Side-chain changes in a minibinder against a LuxR-family regulator

The starting design was a 91-residue helical minibinder that sat with its second and third helices against a LuxR-family transcriptional regulator from Desulfocurvibacter africanus. All structures and binding effects described here were predicted by computation, not measured in a laboratory.

Target: MRASIQIFSRNMIQNEMLAASISSATGLSCECIDVLPPAQGRAEIGQRMMLIDWQQLDGDSRWDALGDVLGDPMQTMDTILFNVPTGLDIERQALDRGVRGIFRQNQPLKLLMRGITAVLEGELWYSRRAISERLRQNQLTQASPKAASAGKEMLSAREREVLLLIAQGLSNDEVGDKLCISLSTVKKHLCNIYAKLKISNRIQAAFWAVQNLKN

Starting design: PSLREQIAEVSYKGEKQTRKLLSQIKDKKLREESRNAVQDNLDSMFAPAEGEDPDKLSDADLRLKLFYKKMFYEIVARYLQRVIKADKEAQ

Backbone model:
């Protein structure tokens, strides 16, 4: 029922160009919407991407409104922000929240389409500075192999089980169901894992697990 | 004709059609807002990418530009026809 790609914006010419261009390039259905659906309603089969006009979000509540839409970064469809003002420094915050890319105002359609296609193929779309900073951050984390090894030894058997399921993309509820423990117990394990590994979010935890725990 | 000649012709015909449709909007404020919306989107979508020399675009880039230019003016025409209808209903 819902299109594979949804565009949230009130700029009619831009929206129609994006929708027609995406459909032509990918064959995926594309629709423009004027109300952001909650994250719980977005997990339908066939939904691939949400494009959100940054300018259409309410100023003080932009990150709150976006949080309601984004859901679990490990299991959600891809979200992209566009019409982001040039020079506005939100890339780290967007990346931490699981946004797959941003497009600035006044970027040519060719670049927008290249980025949208790349995100559909599983890539991130951020400035070179943001990518370089993330890589440097990852190198600092990985420059301590002793810490990674110590992290394995510090994790309890249950914490390792939780982390492995997180790396497979399971939600907290699914982890609880699989391990026959409550959601509150899963969250407690995650809090302990974050503290022990000195990481701050689920994406970092999943990345750490892939690098350190999988055979 | 060459790809650059085809792009020029699409642009010429598209701008002519756009001026014709804009002239049918009676409300001066609405007409100017519509003109600005079309121009702002044209300037944004077809600006050269950073570091790109528009005189040295590849044939693939030119084909893509031609495709998007045709699409753009079709969308603009539909947009302006809706504005004209709304303008007449408000009269």
């Amino acid at each position: 029922m819902r299109a594979s790609i949804q565009i949230f914006s009130r700029n009619m010419i831009q929206n129609e160009m994006l929708a027609a261009s995406i459909s032509s390039a990918t064959g995926l259905s594309c629709e423009c919407i004027d109300v952001l659906p909650p994250a719980q309603g977005r997990a339908e089969i066939g939904q691939r991407m949400m494009l959100i006009d940054w300018q259409q979000l309410d100023g003080d509540s932009r990150w709150d409104a976006l949080g309601d839409v984004l859901g679990d970064p490990m299991q959600t469809m891809d979200t992209i922000l566009f019409n982001v003002p040039t020079g506005l420094d939100i890339e780290r915050q967007a990346l931490d929240r699981g946004v797959r890319g941003i497009f600035r105002q006044n970027q040519p359609l060719k670049l927008l389409m290249r980025g949208i296609t790349a995100v559909l193929e599983g890539e991130l779309w951020y400035s070179r500075r943001a990518i370089s900073e993330r890589l440097r951050q990852n190198q600092l984390t990985q420059a301590s192999p002793k810490a990674a090894s110590a992290g394995k030894e510090m994790l309890s058997a249950r914490e390792r089980e939780v982390l492995l399921l997180i790396a497979q993309g399971l939600s907290n509820d699914e982890v609880g169901d699989k391990l026959c423990i409550s959601l509150s117990t899963v969250k407690k394990h995650l809090c302990n894992i974050y503290a022990k590994l000195k990481i701050s979010n689920r994406i970092q935890a999943a990345f750490w697990a892939v690098q350190n725990l999988k055979n | 004709p060459s790809l650059r000649e085809q792009i020029a012709e699409v642009s010429y015909k598209g701008e002519k059609q756009t001026r014709k449709l804009l002239s049918q909007i009676k409300d001066k404020k609405l007409r100017e807002e519509s003109r600005n919306a079309v121009q702002d989107n044209l300037d944004s979508m077809f600006a050269p990418a950073e570091g790109e020399d528009p005189d040295k675009l590849s044939d693939a880039d030119l084909r893509l530009k031609l495709f998007y230019k045709k699409m753009f003016y079709e969308i603009v025409a539909r947009y302006l026809q809706r504005v004209i209808k709304a303008d007449k209903e408000a009269q």

The binder's Asn41 and Met45 (helix 2) and Phe67, Met71, Phe72, Ile75 and Tyr79 (helix 3) covered the target helix running from Met12 to Ser24. Met45 and Tyr68 also reached target Leu109. Binder Glu52 and Asp61 formed salt bridges with target Lys110, as Arg78 and Arg82 did with target Glu16. Each variant was made from, and compared with, the best design so far, called the parent.

The D61S variant was predicted to bind far less avidly than the parent. Asp61, on helix 3, had paired with target Lys110, and with serine there the binder could not be placed reliably. A short, neutral side chain cannot supply that charge pairing, which probably mattered.

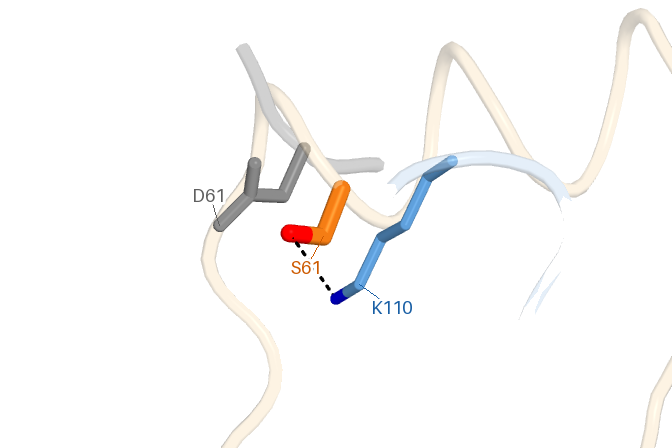
D61S beside target Lys110, with the old side chain gray, the new one orange and target residues blue. These views use one predicted model apiece and draw its polar contacts as dashes; only those that persist from model to model count as bonds in the text.

With M45L and I75V, the modelled association was stronger, and this variant became the parent. Leu45 kept methionine's contact with target Met17 and its backbone hydrogen bond to Leu109, but left Gln14 and rested against Leu109. The smaller Val75 still met Ile13, Glu16 and Met17, and binder Ser44 gained contact with Asn106. Leucine may suit the nonpolar surroundings, although neither change was tested alone.

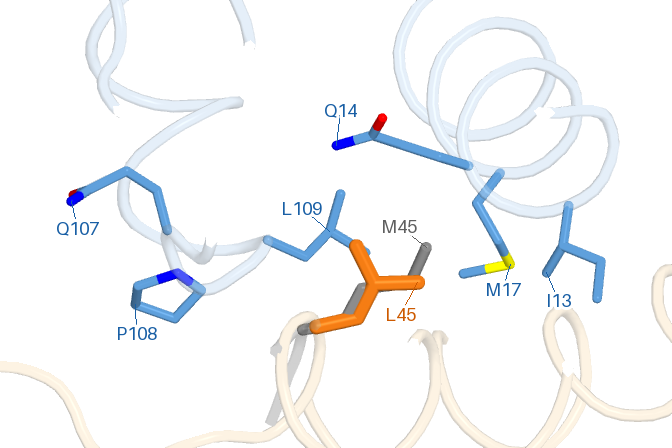
M45L among target Gln14, Met17 and Leu109.

Y79W with R82Y gave a much poorer predicted interface, with no dependable placement. On helix 3, Tyr79 had lain against target Met12 and Ile13, and Arg82 had paired with Glu16. The added bulk of tryptophan, the lost charge, or both could have been responsible.

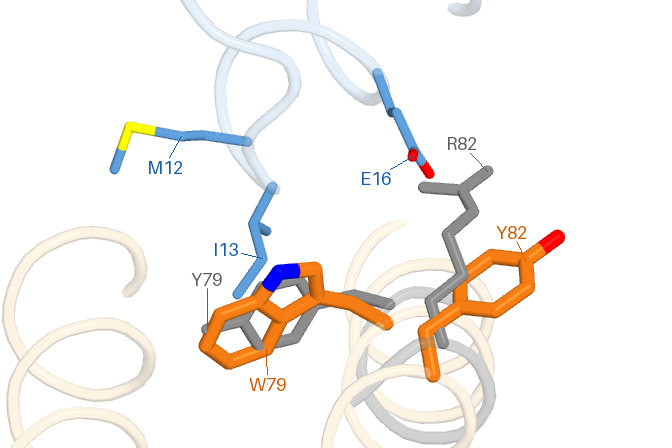
Y79W and R82Y near target Met12, Ile13 and Glu16.

The K13E mutant was expected to bind about as well as the parent and was not kept. This helix 1 position had no lasting contact with the target as either residue, consistent with its tolerance of a charge reversal.

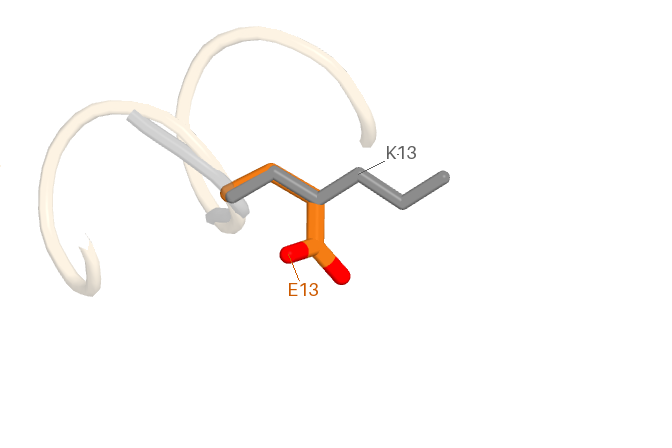
K13E, with no target residue near enough to draw.

N41D greatly weakened predicted binding and left the binder's position uncertain. Asn41 had rested on target Ile13. Aspartate is nearly the same shape, but its charge may be costly to bury against a hydrophobic side chain.

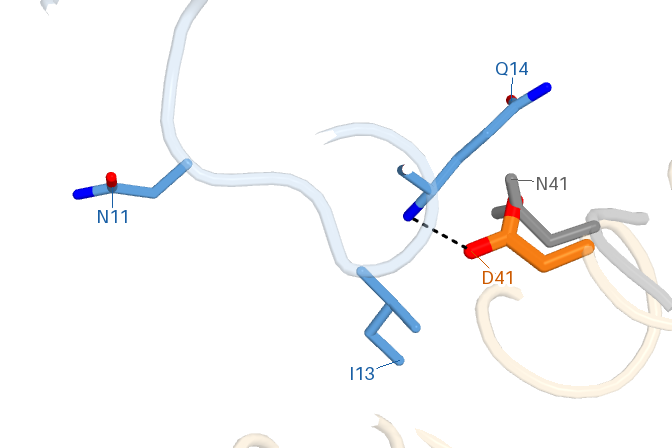
N41D near target Asn11, Ile13 and Gln14.

By the model's reckoning, N41I was also a far weaker binder, again without a reliable placement. A hydrophobic residue might seem a natural partner for target Ile13, so asparagine's shape or its neutral, polar amide may have counted for more than greasiness.

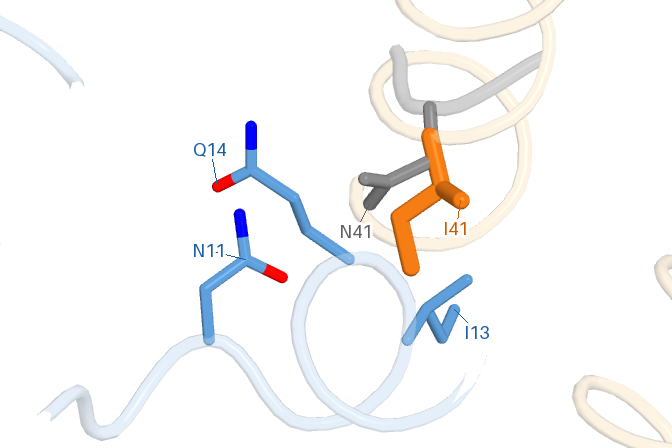
N41I laid onto the earlier design's pose, near target Asn11, Ile13 and Gln14.

The variant combining A47M, A49G, Y68Q and Y79L was judged likely to bind much less avidly, and no trustworthy complex emerged. The two loop alanines had only grazed target Pro108, whereas Tyr68 had covered Leu109 and Tyr79 had covered Met12 and Ile13. Losing both rings was a plausible cause, but the loop changes could not be excluded.

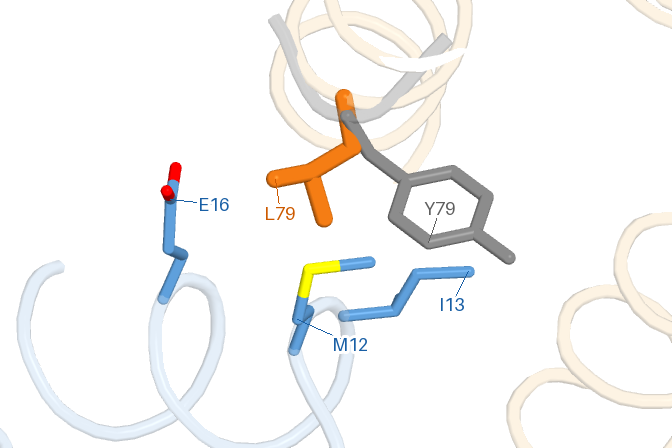
Y79L near target Met12, Ile13 and Glu16.

With Y68E, M71F, F72P and Y79K, the computed association was far weaker and the binding position unresolved. Charges replaced both tyrosines on hydrophobic target residues, and a rigid ring replaced Met71 against Met17, Ala20 and Ser21. Proline, which disrupts helices, replaced Phe72 against Ile13 and Met17. Any of these could have done the damage.

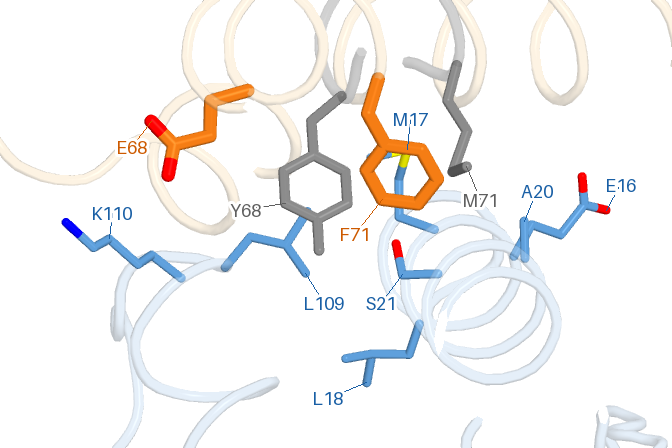
M71F and Y68E laid onto the earlier design's pose, near target Met17, Ala20, Ser21 and Leu109.

S11D, K28P, F67K and R82K together improved the predicted interface, and all four were carried forward. Positions 11 and 28 stayed clear of the target. Lys67 formed a hydrogen bond to target Ser24, which phenylalanine had simply leaned on, and Lys82 lay against Met12 in place of arginine's salt bridge with Glu16. A polar partner may suit the Ser24 hydroxyl, but the gain could not be assigned to one change.

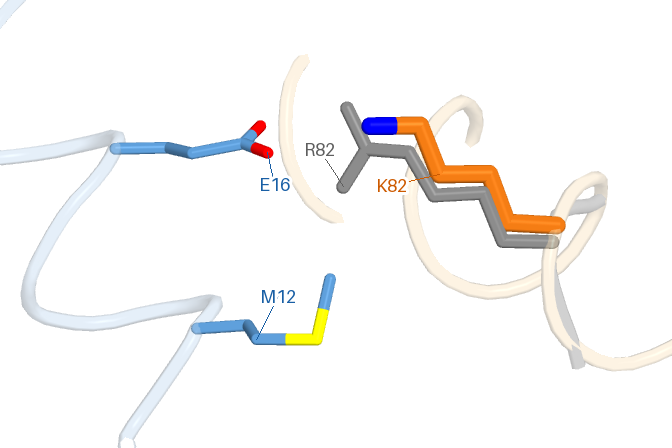
R82K near target Met12 and Glu16.

The mutant carrying N41L, L45M, A47V and E52Q was expected to bind less avidly than the parent. The binder shifted on the target. Leu41 still met Ile13 and Met45 met Met17, but the contacts of position 45 with Leu109 were lost, and Val47 left Pro108. Both salt bridges to Lys110 disappeared, as did the contacts with Asn106 and Ser24. Binder Tyr79 and Lys82 now reached Asn11, and Lys82 hydrogen-bonded to the backbone of Cys32, apparently without making up the loss.

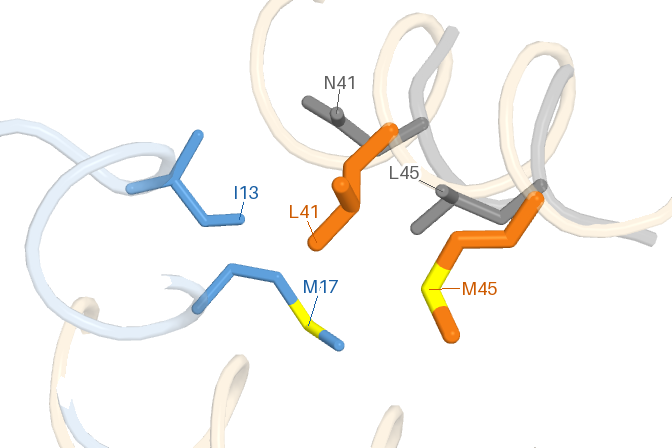
L45M and N41L near target Ile13 and Met17, with the old binder laid onto the new pose.

N41L alone sharply weakened predicted binding and gave no settled arrangement. Like aspartate and isoleucine, leucine was a poor substitute for asparagine beside target Ile13. The contacts did not explain why it had fared less badly alongside other changes.

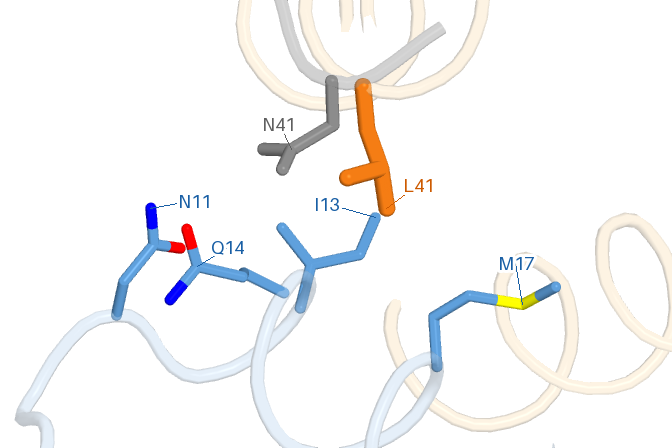
N41L near target Asn11, Ile13, Gln14 and Met17.

In the model, E52D was about as good a binder as the parent, which was retained. The shorter acid in this loop still paired with target Lys110, although binder Met71 lost contact with Ser21.

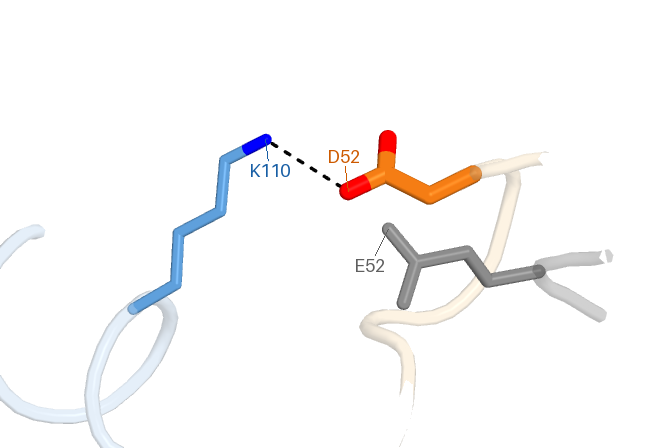
E52D beside target Lys110.

The variant with E52K and L64M was predicted to bind far less avidly. Lys52 lost the salt bridge to target Lys110, and binder Ser44 left Asn106. Position 64, on helix 3, made no persistent target contact before or after. Replacing an attractive charge with a repulsive one was the likelier cause, although it was not isolated.

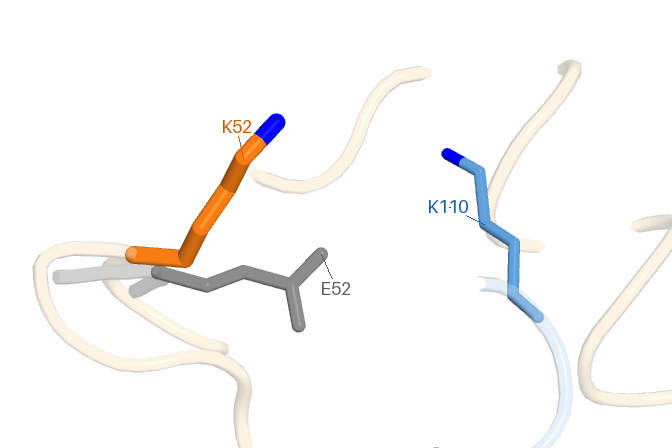
E52K beside target Lys110.

With D61E, the modelled association was about as strong as in the parent, and the change was not adopted. Glutamate preserved the salt bridge to target Lys110. Set beside D61S, this suggested that charge mattered more than length here.

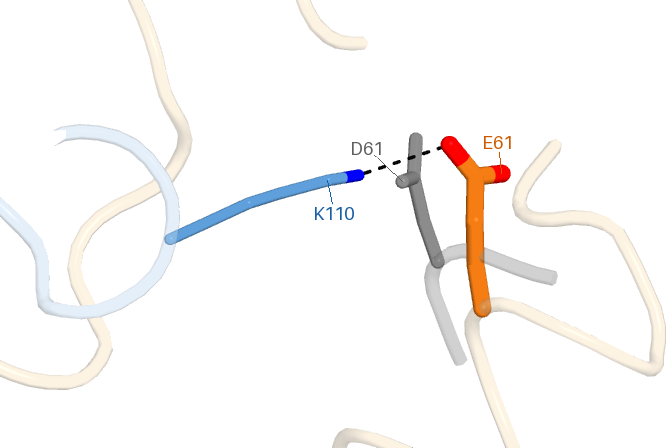
D61E beside target Lys110.

A49L gave a better predicted interface and produced the next parent. Alanine in this loop had only brushed target Pro108, whereas leucine settled against Pro108, Lys110 and Leu111. The larger side chain probably buried nonpolar surface that a methyl group could not reach.

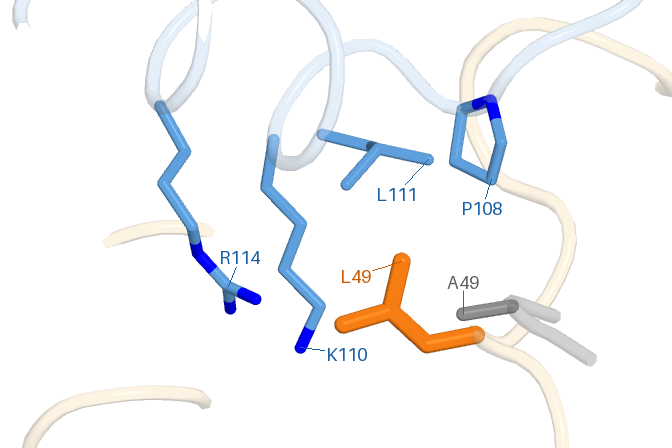
A49L among target Pro108, Lys110, Leu111 and Arg114.

The E52L mutant was expected to bind much less avidly than the parent. Leucine made only glancing contact with target Lys110, in place of glutamate's salt bridge. Simply removing the acid thus appeared costly, even without introducing an opposing charge.

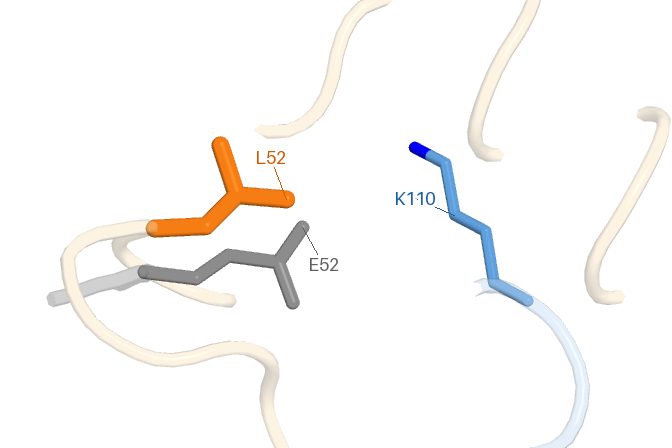
E52L beside target Lys110.

S44P with R78Q weakened predicted binding and was not kept. Pro44 still touched target Asn106, but Gln78 lost arginine's salt bridge to Glu16, and binder Lys82 left Met12. Either the missing charge or a proline in helix 2 could have accounted for the decline.

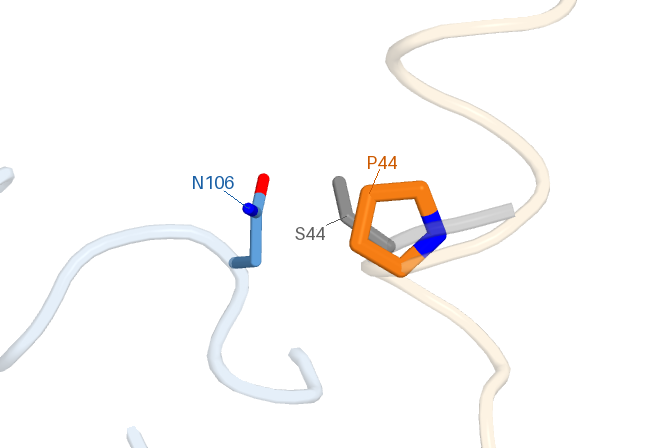
S44P beside target Asn106.

The best design overall was the A49L variant, predicted to bind far better than the starting design. It carried S11D, K28P, M45L, A49L, F67K, I75V and R82K. In its confidently modelled interface, Lys82 both touched target Met12 and paired with Glu16.

Final design: PSLREQIAEVDYKGEKQTRKLLSQIKDPKLREESRNAVQDNLDSLFAPLEGEDPDKLSDADLRLKLKYKKMFYEVVARYLQKVIKADKEAQ

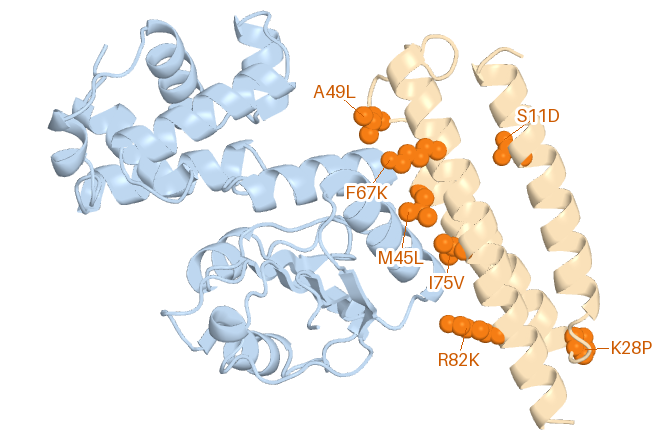
The final complex, with the target pale blue, the binder pale orange and side chains that differ from the start as orange spheres.

The predictions favored a largely hydrophobic binder face of Leu45, Tyr68, Met71, Phe72, Val75 and Tyr79 over target Met12, Ile13, Met17, Ala20 and Leu109, extended by Leu49 against Pro108 and Leu111. Around it, they favored acids of either length at binder positions 52 and 61 for Lys110, and the small, neutral Asn41 beside Ile13. The best design also offered basic residues at 78 and 82 to Glu16 and a hydrogen-bond donor at 67 to Ser24, though these were changed only in combinations. The predictions argued most directly against removing either acid or putting a charged or branched hydrophobic residue at 41. With less certainty about the individual causes, they also disfavored replacing the tyrosines at 68 and 79 or placing proline at interface positions within the helices.